Tuning a minibinder against a PqqD family chaperone

Target, a PqqD family peptide modification chaperone from Microbacterium esteraromaticum: MRIADSVAWTDNGGRVVVLDLAEPASAPIALEASAASIWHEIAGRDDIRIDALLTSLASAFETTESEIRQDVETVVARLVESRLLVP

Starting binder, 85 residues: SPPFQIVLLSSKKYQKRLQRIVQKVKEKINELKEGEDSDEDDDDDDISIQELVKLILEAIDKIADGEDPEEEIDELEKKVQKILN

The two are predicted to dock like this:
Amino acid sequence: MRIADSVAWTDNGGRVVVLDLAEPASAPIALEASAASIWHEIAGRDDIRIDALLTSLASAFETTESEIRQDVETVVARLVESRLLVP
Amino acid sequence: SPPFQIVLLSSKKYQKRLQRIVQKVKEKINELKEGEDSDEDDDDDDISIQELVKLILEAIDKIADGEDPEEEIDELEKKVQKILN
Repeated sequence: MRIADSVAWTDNGGRVVVLDLAEPASAPIALEASAASIWHEIAGRDDIRIDALLTSLASAFETTESEIRQDVETVVARLVESRLLVP
Repeated sequence: SPPFQIVLLSSKKYQKRLQRIVQKVKEKINELKEGEDSDEDDDDDDISIQELVKLILEAIDKIADGEDPEEEIDELEKKVQKILN
């Protein structure tokens, strides 16, 4: 998965503001807390698999993949539904 | 504080005005790409687009910080209009 090419975003100290330049009806969104961390991990790679994402995030959050899997998958699914991520 | 919190923020109170500003910027981008057989240099257009996008992202960030959405959107509209003419 990767961030869509038409997406502009900025990082202001732990918040990510995201704007899709190709979708006429889309509203910009703000990602905070763990959602911003998920975005940063995805943005730091050209293309990342969900398994590698979970391994990286579990290490960064000092927890296990099983503890965070459902929350991470929920955020990723919402970002894909909004066309901000490409599977 | 929660150890793992996922927040996707989009407030309906000011979303319509902000969405209209974003749509004007997107329409400007489309106009520049459609060009009337003009092969204008992308560098100048990229600078203007980057500024418009930056202004939008900054306004949203301020609103997320708790600034007054109406004031920030008013300021954003003025800045965008100045760049668009």

The site on the target spans strand residues A8 to T10, N12, R15, V17, L19 and I29 to L31, a loop from L21 to P28, and a neighbouring patch that includes E32, S34, D71 and R78. The binder meets it with an N-terminal loop, a short strand and two helices. Every structure and every effect on binding described here comes from prediction, not from experiment. Each variant is compared with the template, the best design up to that point.

The first variant is Q19D, in the binder's first helix, where the glutamine hydrogen-bonds to the backbone of the target's A25. Predicted binding is about the same, and the starting design remains the template. The shorter aspartate finds no steady partner, which suggests that this hydrogen bond contributes little.

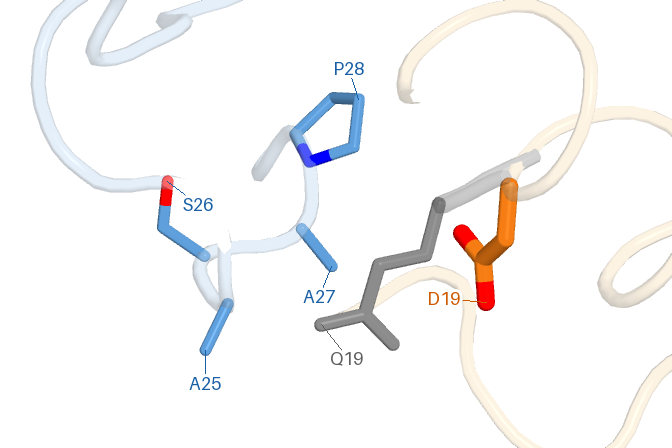
Q19D beside target residues A25 to P28, with the old side chain in gray, the new one in orange and the target's residues in blue. In every panel, a dashed line is a polar contact in that particular model; a bond that most other predictions lack is treated as absent in the text.

L8M changes a binder strand residue that lies against the target's I29. The modelled interaction holds level, and the mutation is not kept. Methionine makes no lasting contact, while the binder's V7 picks up the target's A30, perhaps offsetting the loss.

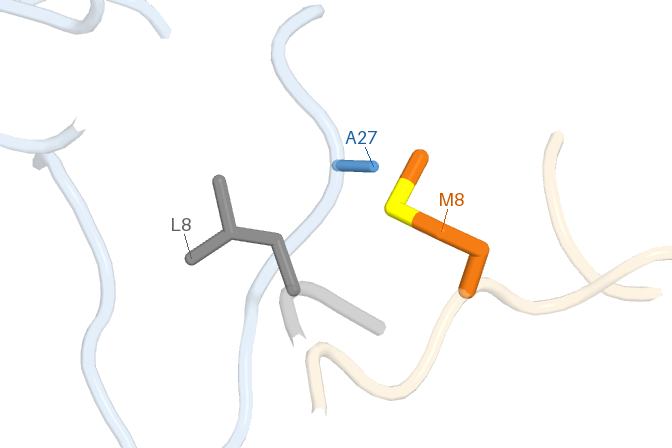
L8M near the target's A27, with the old binder overlaid on the new pose.

In the N-terminal loop, Q5E replaces a glutamine that only grazes the target's E32, S34 and A35. There is no clear predicted change, so the template stays. The glutamate rests against the target's E32 and forms a backbone-to-backbone hydrogen bond with it, but the binder's K26 loses hydrogen bonds elsewhere.

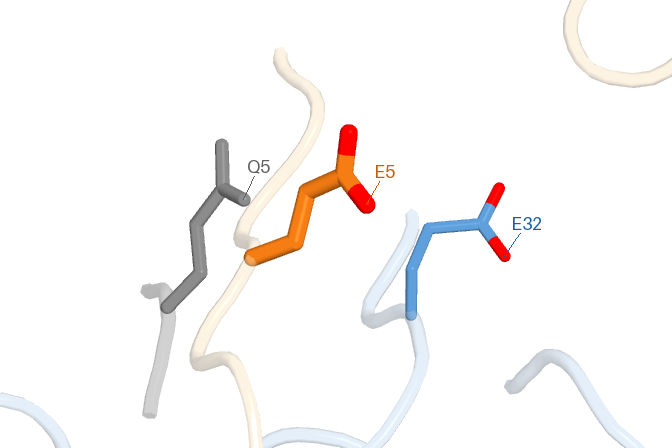
Q5E and the target's E32, with the old binder superimposed on the new pose.

F4N removes an aromatic ring that sits against the target's S34, I38, F61, D71 and V72. This is predicted to strengthen binding, and the variant becomes the template. Asparagine has no steady contact of its own, but the binder's Q5 now touches the target's A33 and hydrogen-bonds to S34. The bulky ring may have kept the loop from settling there, so a well-packed residue is not necessarily a helpful one.

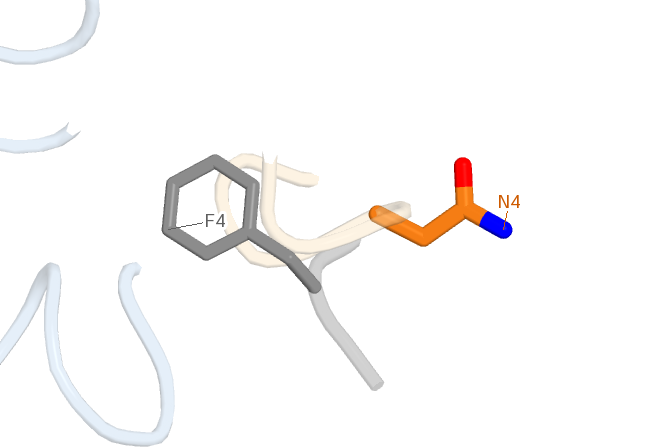
F4N, with the old binder overlaid on the new pose and no target residue near enough to draw.

D65G, in the second helix, takes away an aspartate that forms a salt bridge with the target's R15. Predicted binding scarcely moves, and the template is unchanged. Glycine only brushes the arginine. The bridge seems dispensable, possibly because the binder's D61 also pairs with that residue.

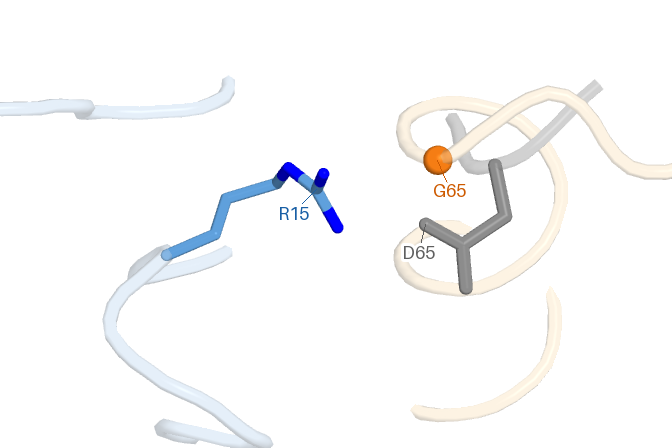
D65G next to the target's R15.

I6T alters a binder strand residue that packs against the target's I29, L31 and R78. The modelled interaction gets weaker, and the mutation is dropped. Threonine hardly reaches the target's A30, the pose shifts, and the binder's Q5 loses its backbone bonds to the target's E32 and S34. The larger, nonpolar isoleucine probably anchors the strand and the loop before it.

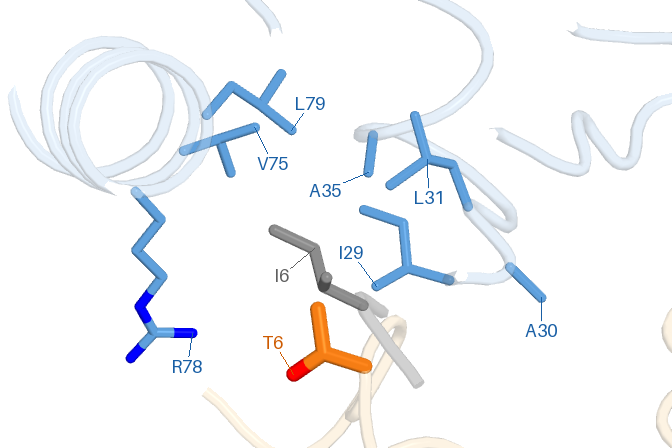
I6T among target residues including I29, A30, L31 and R78.

L57K puts a charge in the second helix, where leucine rests on the target's A8, W9 and T10. The result is a predicted loss, so leucine stays. In a shifted pose, lysine lies against the target's T10, R15 and V17 instead. This largely nonpolar patch likely suits leucine better, and the nearby arginine would not welcome another positive charge.

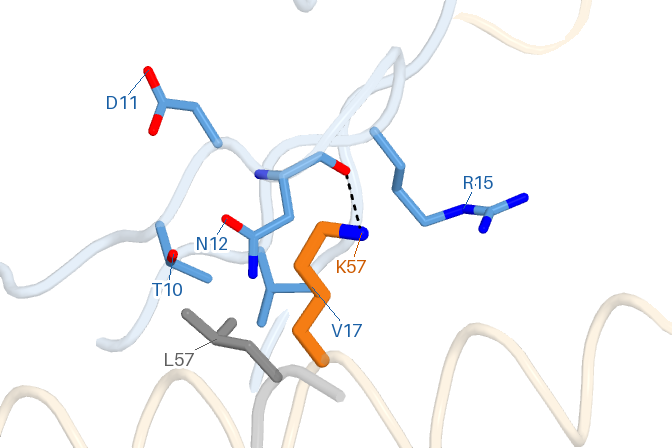
L57K with the target's T10, N12, R15 and V17, the old binder overlaid on the new pose.

S1A+Q5N+L18R combines mutations in the binder's loop and first helix. S1 has no steady contact, Q5 binds along the target's E32 to A35, and L18 touches the target's P28. Predicted binding is far weaker, and the variant is discarded. No reliable pose emerges. A charge beside the target's proline or a shorter side chain at position 5 could be responsible, but their effects cannot be separated.

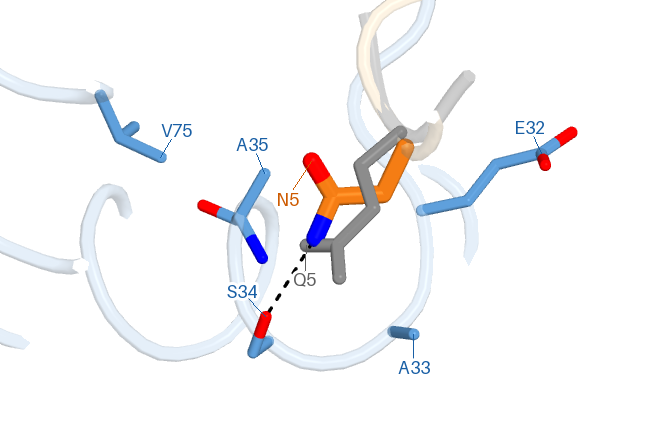
Q5N near the target's E32, A33, S34 and A35.

V22A trims a first-helix valine that contacts the target's P24. This is predicted to weaken binding and is not carried forward. Alanine just skims the target's L19. A methyl group is probably too small to fill the space beside this nonpolar stretch of the target.

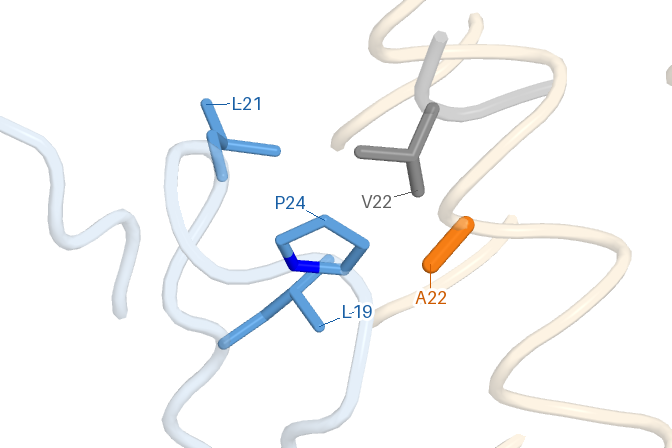
V22A facing the target's L19, L21 and P24.

L9I comes just after the binder's strand, where leucine makes a backbone hydrogen bond with the target's P28 and packs on P28, I29 and A30. The modelled interaction is essentially unchanged, as is the template. Isoleucine preserves these contacts, as might be expected of a side chain of the same size and character.

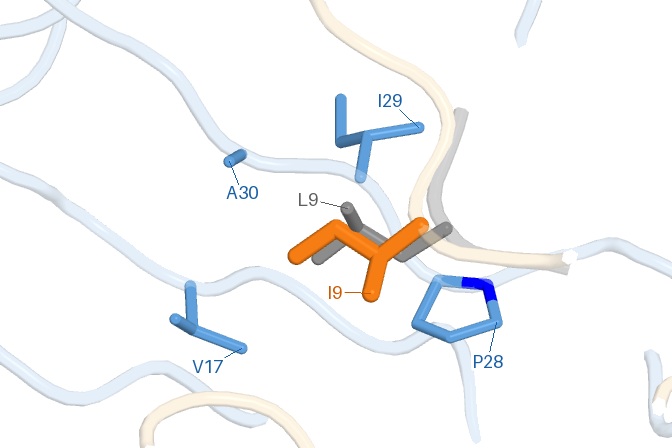
L9I with the target's V17, P28, I29 and A30.

Q15L swaps out a first-helix glutamine that hydrogen-bonds to the backbone of the target's A25. The modelled interaction gets stronger, and Q15L joins F4N in the template. Leucine packs on the target's A27, and the binder's Q23, K26 and V53 gain contacts with the target's P24, A22 and L21, respectively. A loop so rich in alanine and proline may be better served by nonpolar packing than by an exposed hydrogen bond.

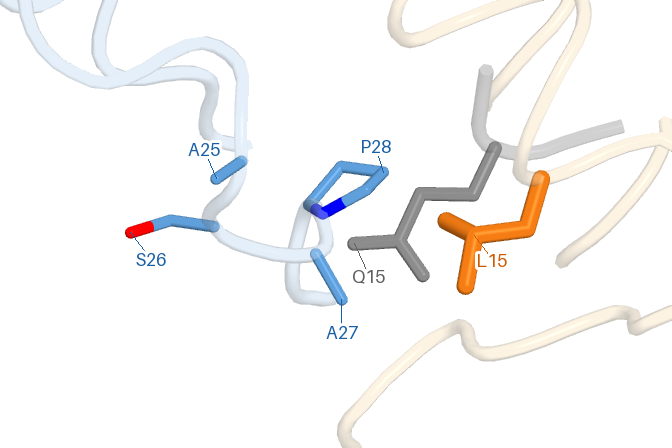
Q15L beside the target's A25, S26, A27 and P28.

V7R+Q19E+I56F touches the binder's strand and both helices. V7 pairs through its backbone with the target's A30, Q19 packs on and hydrogen-bonds to the target's A25, and I56 lightly meets the target's L19. A large predicted loss follows, and the template stands. With no dependable pose, the cause is unclear. Since Q19D was tolerated earlier, the bulkier arginine and phenylalanine are the likelier suspects.

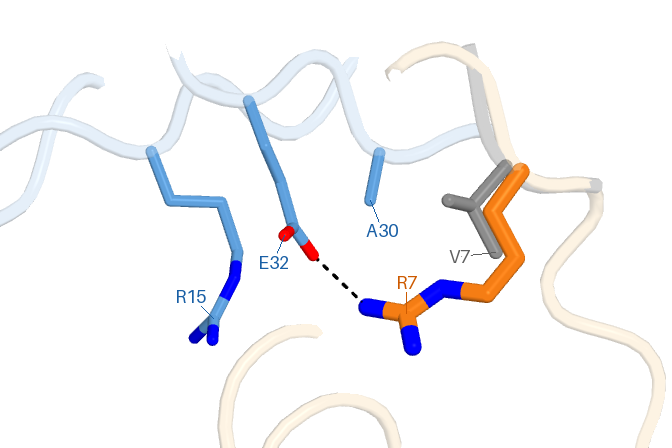
V7R near the target's R15, A30 and E32.

P3N replaces a loop proline in faint contact with the target's R78. Predicted binding stays about level, so proline is retained. Asparagine does hydrogen-bond to the arginine, but a bond at the rim has to compete with water and may bring little net benefit.

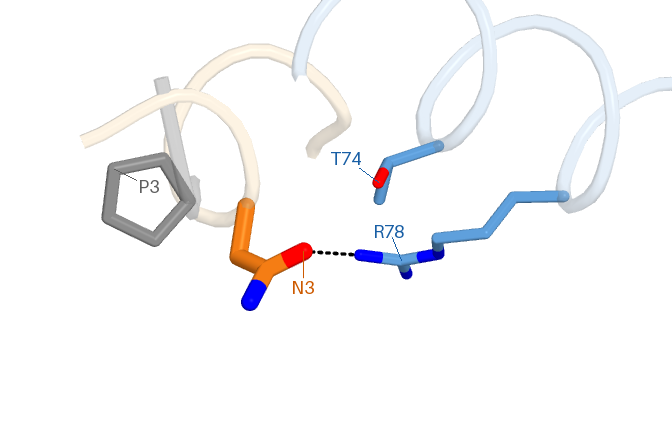
P3N with the target's T74 and R78.

In P2T+Q19W+L57F, the binder's P2 starts out grazing the target's D71, Q19 is bonded to the target's A25, and L57 sits on the target's A8 to T10 and V17. The modelled interaction becomes much weaker, and all three mutations are set aside. The model cannot place the binder with confidence. Either aromatic ring might crowd the interface, though neither is tested alone.

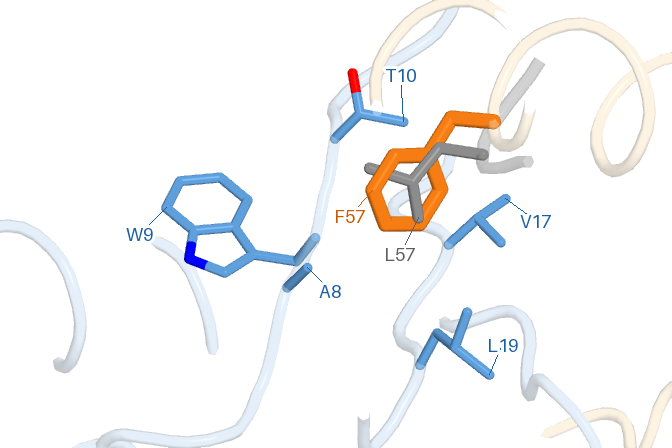
L57F against the target's A8, W9, T10, V17 and L19.

V7S+S10T+A64F changes the binder's V7, with its backbone bond to the target's A30, its S10, which has no steady partner, and its A64, which touches the target's R15. Together they give a predicted gain, and all three enter the template. Serine keeps the backbone bond, threonine stays clear of the target, and phenylalanine reaches across the target's R15, I29 and A30. The ring's wider coverage is a plausible explanation, but no variant isolates it, and the binder's L9 gives up its own packing on those last two residues.

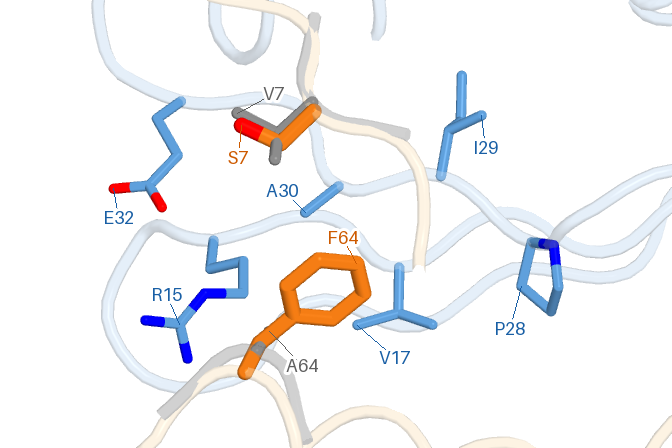
A64F and V7S with target residues including R15, I29, A30 and E32.

K12P alters a lysine in the loop between the binder's strand and first helix, with no steady target contact. It is predicted to weaken binding greatly and is rejected. Proline makes no steady contact either, so the contacts do not explain the result. Its rigid backbone may disturb how the strand and helix are positioned.

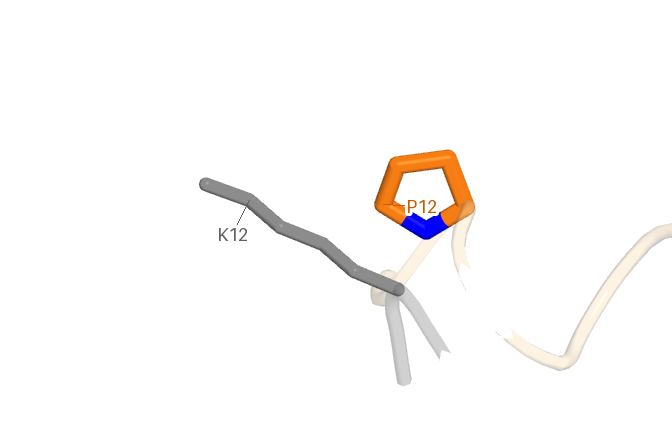
K12P, with no target residue close enough to be shown.

Q5R+L57R+I60V replaces the binder's Q5, bound along the target's E32 to A35, its L57, seated on the target's A8 to T10, V17 and L19, and its I60, resting on the target's V17 and P28. The predicted loss is large, and the template is kept. No trustworthy pose is found. A charge at position 57 would fit the earlier result with L57K, although the other mutations may contribute.

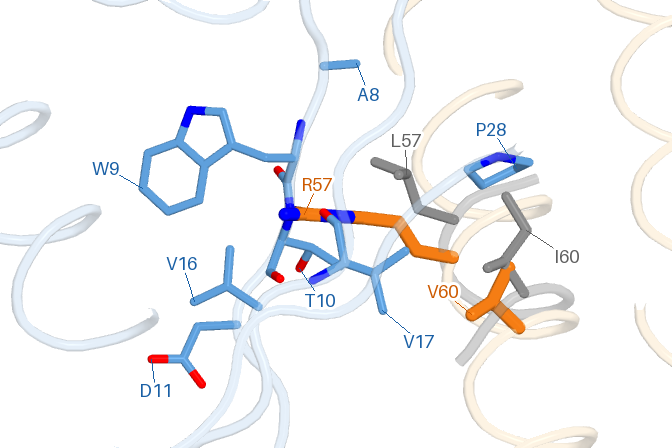
L57R and I60V near target residues including W9, T10, V17 and P28, with the variant overlaid on the earlier design's pose.

Q5G removes a glutamine side chain from a residue that packs on the target's A33 and S34 and hydrogen-bonds to E32, S34 and A35. Predicted binding is much the same, and glutamine stays. Glycine retains only the backbone bond with the target's E32. As with Q5E, the side chain seems to matter little, so its new contacts are unlikely to be the whole reason for the predicted gain from F4N.

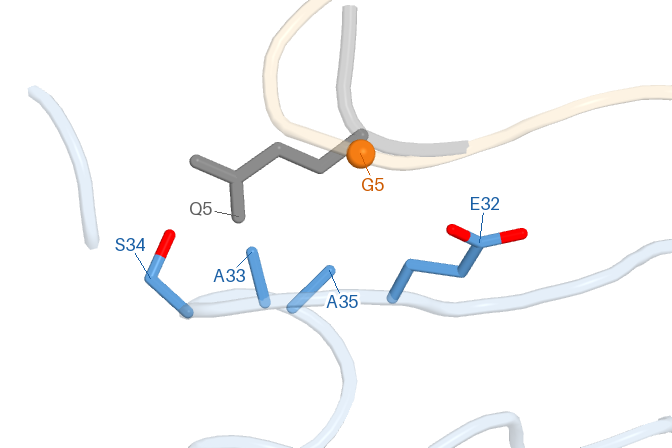
Q5G beside the target's E32, A33, S34 and A35.

The best design overall carries F4N+V7S+S10T+Q15L+A64F. It has a confidently modelled interface and is predicted to bind far more strongly than the starting design.

Final binder: SPPNQISLLTSKKYLKRLQRIVQKVKEKINELKEGEDSDEDDDDDDISIQELVKLILEAIDKIFDGEDPEEEIDELEKKVQKILN

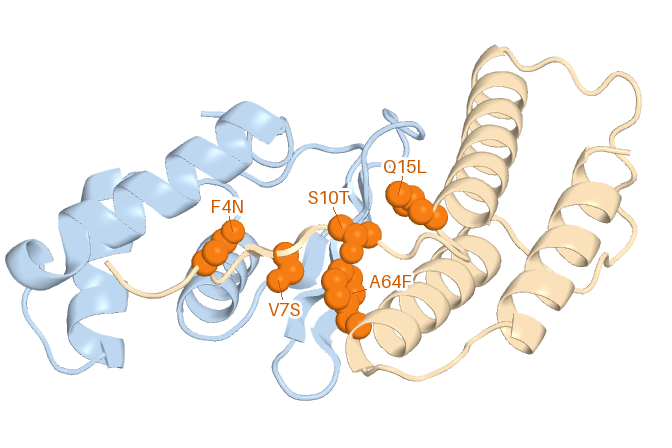
The final complex, with the target in pale blue, the binder in pale orange and the side chains that differ from the start as orange spheres.

For this target, the predictions favor backbone pairing supported by nonpolar side chains. Binder positions 5, 7 and 9 hydrogen-bond through their backbones to the target's E32, A30 and P28, and each accepts some change of side chain. The clearest preferences are for isoleucine at binder position 6, against the target's L31 and R78; leucine at 15, against A27; valine at 22, against L19, L21 and P24; and leucine at 57, against A8 to T10, V17 and L19. Asparagine is favored over phenylalanine at 4. Phenylalanine at 64 is favored too, though only tested together with S7 and T10.

Polar contacts at binder positions 3, 19 and 65 make little predicted difference, while D61, which meets the target's N12 and R15, remains untested. The predictions argue against a smaller polar residue at 6, trimming 22, a positive charge at 57 and proline at 12.